Fitting a minibinder to a mixed surface on hemerythrin

How do you grip a surface where greasy side chains lie among glutamines, arginines and aspartates? Covering the nonpolar patches is usually favorable, but any polar group buried along with them gives up its water and needs a new partner. That is the problem at this site on a hemerythrin from Pseudomonadota, approached here with an 89-residue minibinder. Nothing was measured at the bench: every structure and outcome below comes from a computer prediction.

The target sequence: MTEQVSADERVIDVRQIDPRQRHIVILQLFEHLPASGALQLIADHDPKPLRFQIESKYGGNCLWAYLEEGPDVWRVRLRNVPTREKSNG

The starting binder: NEEEELAAYGVSKKQLKKRRKAAKKAIKKMIKKATKKERKKLKKLLKMIKKDPKIVLIVYQVIKVKPGRLSIRKQIKLLLKIISLVMNQ

At the start, binder helix 4 runs from target D18, past Q16 and I12, to R10 and L29. Binder helix 5 lies along the target helix bearing Q21, I24, Q28 and H32. A script picks the mutations, and each step is compared with the baseline, the best design so far.

The first step, Q61→F, ranks far worse, and the model can no longer place the binder with confidence. The glutamine rests on target I12 and I17 while hydrogen bonding to Q16 and the backbone of D13. Phenylalanine is bulkier and cannot make those bonds, so it probably leaves polar groups stranded.

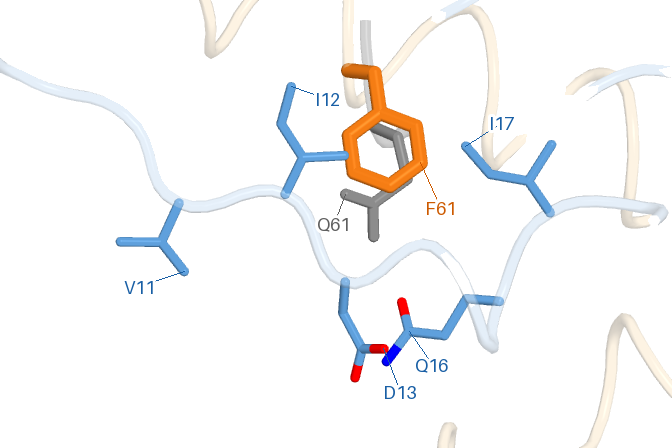
Binder Q61→F near target I12, D13, Q16 and I17, with the old side chain gray, the new one orange and target residues blue. Only one of the repeated predictions is pictured each time, with dashes for its possible hydrogen bonds; the text follows the consensus of the predictions, so the two can differ.

Together, V65→K and L78→F score far below the baseline, also without a reliable pose. V65 sits against target R10, I12 and L29, and L78 against Q28 and H32. A positive charge between an arginine and nonpolar side chains looks costly, though the new ring could share the blame.

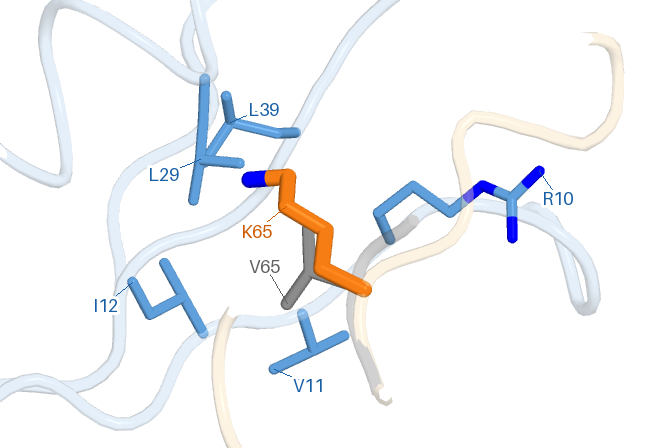
Binder V65→K near target R10, I12 and L29, with the variant laid onto the earlier design's pose.

With K66→F and L78→M, the ranking is about the same. Position 66 trades a backbone hydrogen bond to target R10 for contact with L29, while position 78 shifts from Q28 to L29 and keeps H32. Gains and losses may cancel, and the baseline stays.

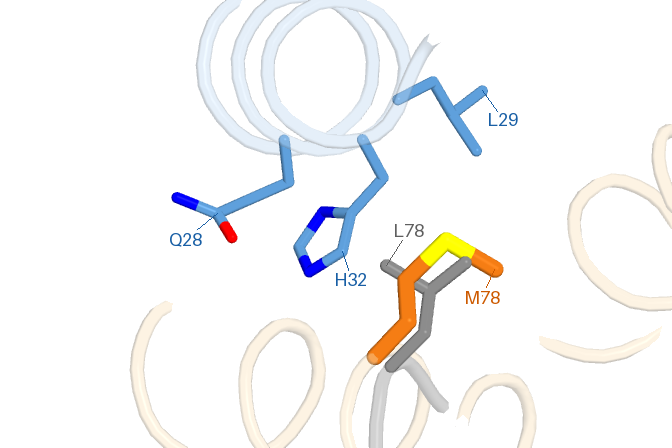
Binder L78→M beside target Q28, L29 and H32.

The loop mutations Y9→G and R69→L rank better, and both carry forward. Glycine gives up the tyrosine's packing on target Q16. Where R69 has no lasting contact, leucine settles against R10 and P34, and binder I58 also picks up V25. Replacing a positive charge near a target arginine with a nonpolar contact is a plausible source of the gain.

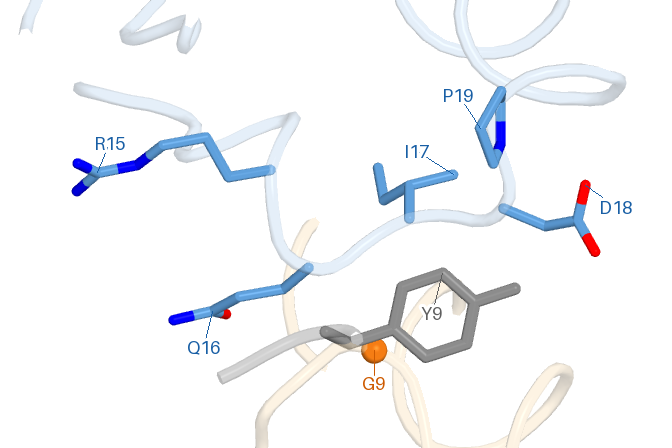
Binder Y9→G near target R15, Q16 and D18.

The combination of K54→E, I58→V, V62→I and I82→L is predicted to bind far worse, with no dependable pose. K54 forms a salt bridge with target D18, which glutamate would turn into repulsion. The others reshape side chains touching target Q21, V25, L29 and Q28, so the cause cannot be singled out.

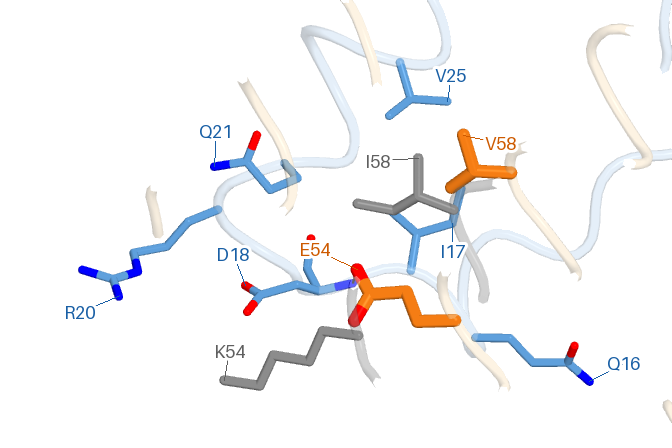
Binder K54→E and I58→V near target D18, R20, Q21 and V25.

Binder V11→I and V86→L also rank far worse and leave the placement uncertain. These valines lie against target Q16 and Q21, respectively. Each mutation adds just one carbon, which suggests that at least one spot has little room to spare.

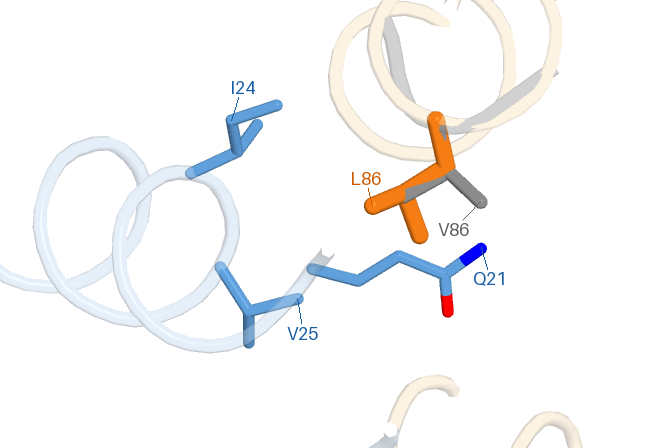
Binder V86→L beside target Q21, I24 and V25.

Next, K54→H with L85→E scores far below the baseline, and no convincing complex emerges. Histidine, shorter and mostly neutral, is a poor substitute in the salt bridge to target D18. Glutamate puts a charge where leucine covers I24 and Q28. Either could be responsible.

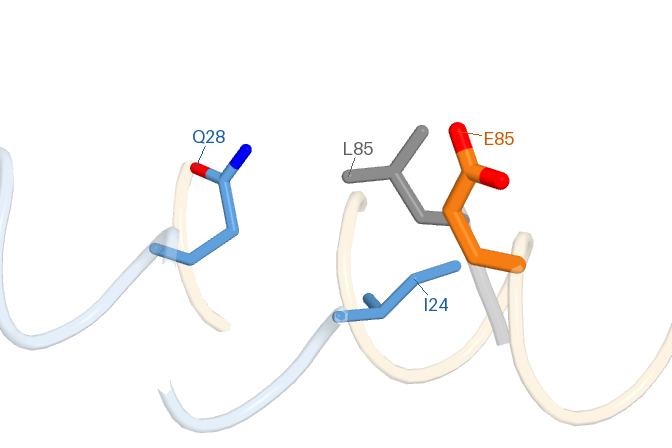
Binder L85→E beside target I24 and Q28.

A step combining I58→V, V59→A, I83→V and V86→I ranks far worse, again with an uncertain pose. Shortening I58 may loosen its fit on target Q21 and V25, and enlarging V86 may crowd Q21. V59 and I83 make no consistent target contact, but trimming them could disturb the binder's own packing.

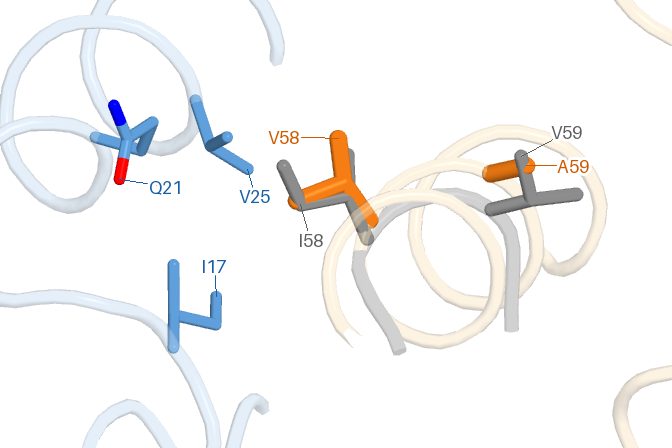
Binder I58→V and V59→A near target I17, Q21 and V25.

R19→K with P67→H is predicted to bind better and becomes the baseline. Lysine, in binder helix 2, keeps the arginine's hydrogen bond to target Q16. The loop residue at 67, previously disengaged, now hydrogen bonds to R10 through its backbone. Removing proline frees an amide and loosens the local geometry, which may explain the gain, though neither mutation is tested alone.

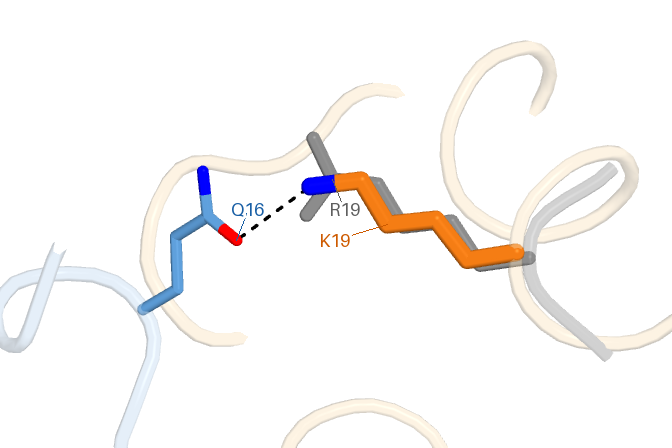
Binder R19→K beside target Q16.

K64→N and V86→L together score far below the new baseline. Asparagine loses the lysine's hydrogen bond to the backbone of target V11. Leucine keeps Q21 and adds I24, while binder K66 loses its hold on L29. Every variant with a larger residue at 86 has fared badly, hinting at crowding, but each carries other mutations.

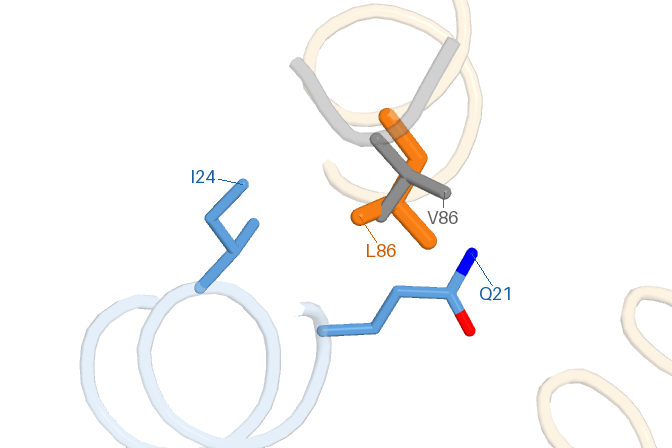
Binder V86→L against target Q21 and I24.

On its own, K66→L ranks better and is kept. In the baseline, this lysine at the end of helix 4 touches target L29 and H32 and hydrogen bonds to their backbones. Leucine retains only the L29 contact. Binder V65 gains R10 and I82 gains L29, while I58 loses V25 and V62 loses L29. Pairing leucine with leucine, with no charge to bury, may outweigh the lost bonds.

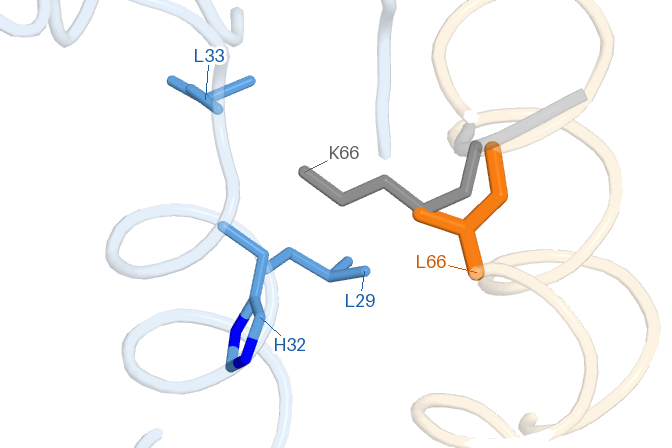
Binder K66→L near target L29, H32 and L33.

Restoring the tyrosine with G9→Y leaves the ranking essentially unchanged, so glycine stays. Glycine only grazes target R15 and Q16, whereas tyrosine now touches D18 and hydrogen bonds to it. An exposed bond may be worth little in competition with water. This also points to R69→L as the likelier source of the earlier gain.

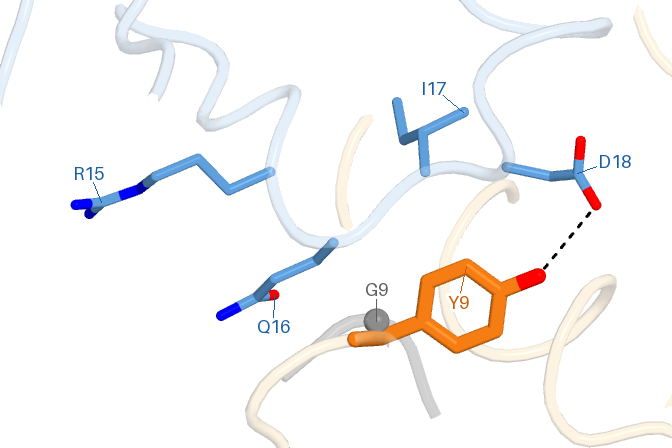
Binder G9→Y near target R15, Q16 and D18.

L66→F with L78→A scores level with the baseline and is set aside. Phenylalanine spans target L29 and H32, while alanine keeps H32 but loses Q28. Binder I58 and V62 regain their lost contacts, but Q61 loses its bond to D13, and V65 and L57 slip off I12 and Q16. The interface seems to rearrange without net benefit.

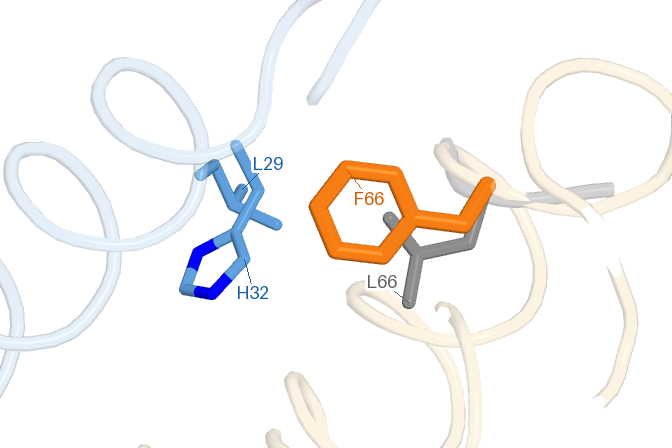
Binder L66→F beside target L29 and H32.

K19→L makes no real difference to the ranking, and lysine remains. In this baseline it only brushes target Q16, and leucine finds no regular partner, so there is probably little to lose.

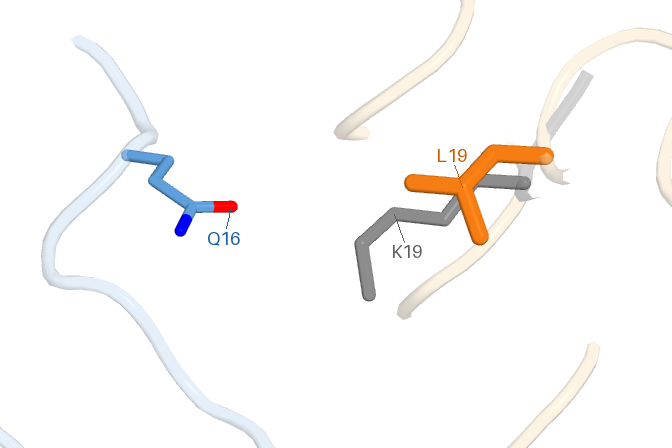
Binder K19→L near target Q16.

The set K54→N, K64→I, K81→S and L85→F ranks worse. Asparagine gives up the salt bridge to target D18, and serine largely withdraws from Q28. Position 64 stays marginal, and phenylalanine covers I24 and Q28 as leucine does. The lost salt bridge is a reasonable suspect, since every variant replacing K54 falls behind, though always with other mutations present.

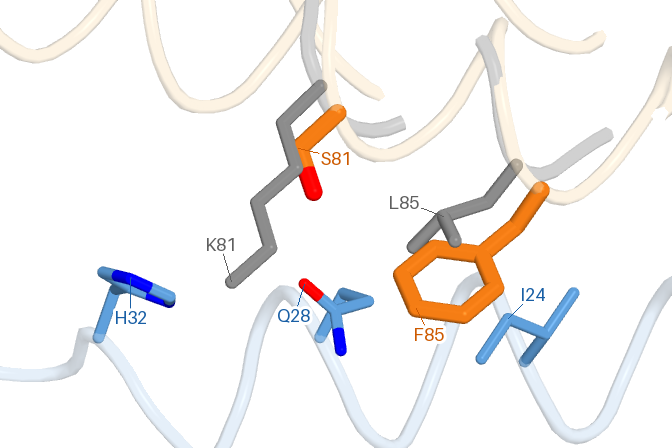
Binder L85→F and K81→S near target I24, Q28 and H32.

M48→I, Y60→W, L78→I and M87→Q together score above the baseline, and all are adopted. Positions 48 and 87 make no sustained target contact before or after, and the new tryptophan just skims target Q16. Isoleucine at 78 keeps H32 but drops Q28. Binder I58 recovers V25, while L57 and V65 lose their packing on Q16 and I12. These contacts do not explain the improvement.

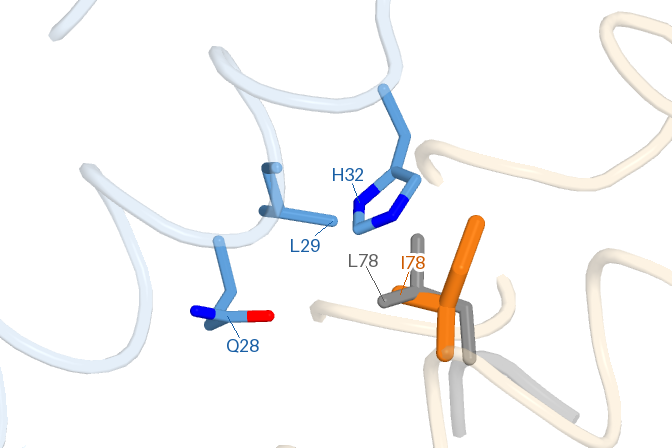
Binder L78→I near target Q28, L29 and H32.

L57→M with H67→W ranks about even, leaving the baseline in place. Methionine rests more fully on target Q16 than leucine does, but binder K19 loses its bond to Q16 and I82 its contact with L29. Tryptophan preserves the hydrogen bond to R10, as expected for one made by the binder's backbone.

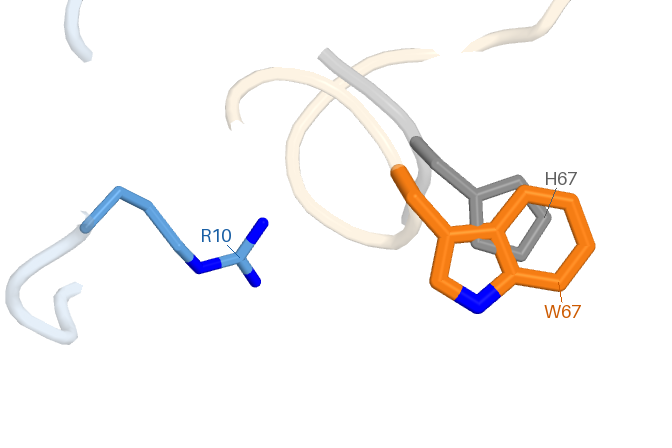
Binder H67→W beside target R10.

The best design overall carries Y9→G, R19→K, M48→I, Y60→W, K66→L, P67→H, R69→L, L78→I and M87→Q. It is predicted to bind far better than the start, with a confidently modelled interface.

Its sequence: NEEEELAAGGVSKKQLKKKRKAAKKAIKKMIKKATKKERKKLKKLLKIIKKDPKIVLIVWQVIKVLHGLLSIRKQIKILLKIISLVQNQ

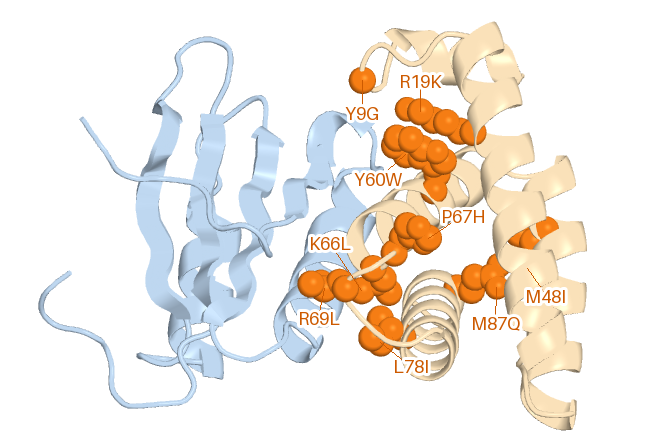
The final complex, with the target pale blue, the binder pale orange and side chains that differ from the start as orange spheres.

So what does this target want? The predictions favor polar anchors set among closely fitted nonpolar side chains. The clearest anchor is binder Q61, bonding to target Q16 and the backbone of D13. Lysine at 54, paired with target D18, also looks valuable, on less direct evidence. Near target R10, the favored binder has backbone hydrogen bonds from V65 and a non-proline residue at 67, plus a leucine at 69 that also reaches P34.

Target L29 is best met by nonpolar residues: leucine at binder position 66, alongside V65 and I82. Binder I58, L85 and V86 cover the helix face formed by target Q21, I24, V25 and Q28, and binder V11 rests on Q16. Positions 9, 19 and 78 appear more forgiving.

The predictions argue against an aromatic ring at 61. More tentatively, since these mutations come in groups, they argue against charges at 65 or 85, replacing K54, shortening I58 and enlarging V86.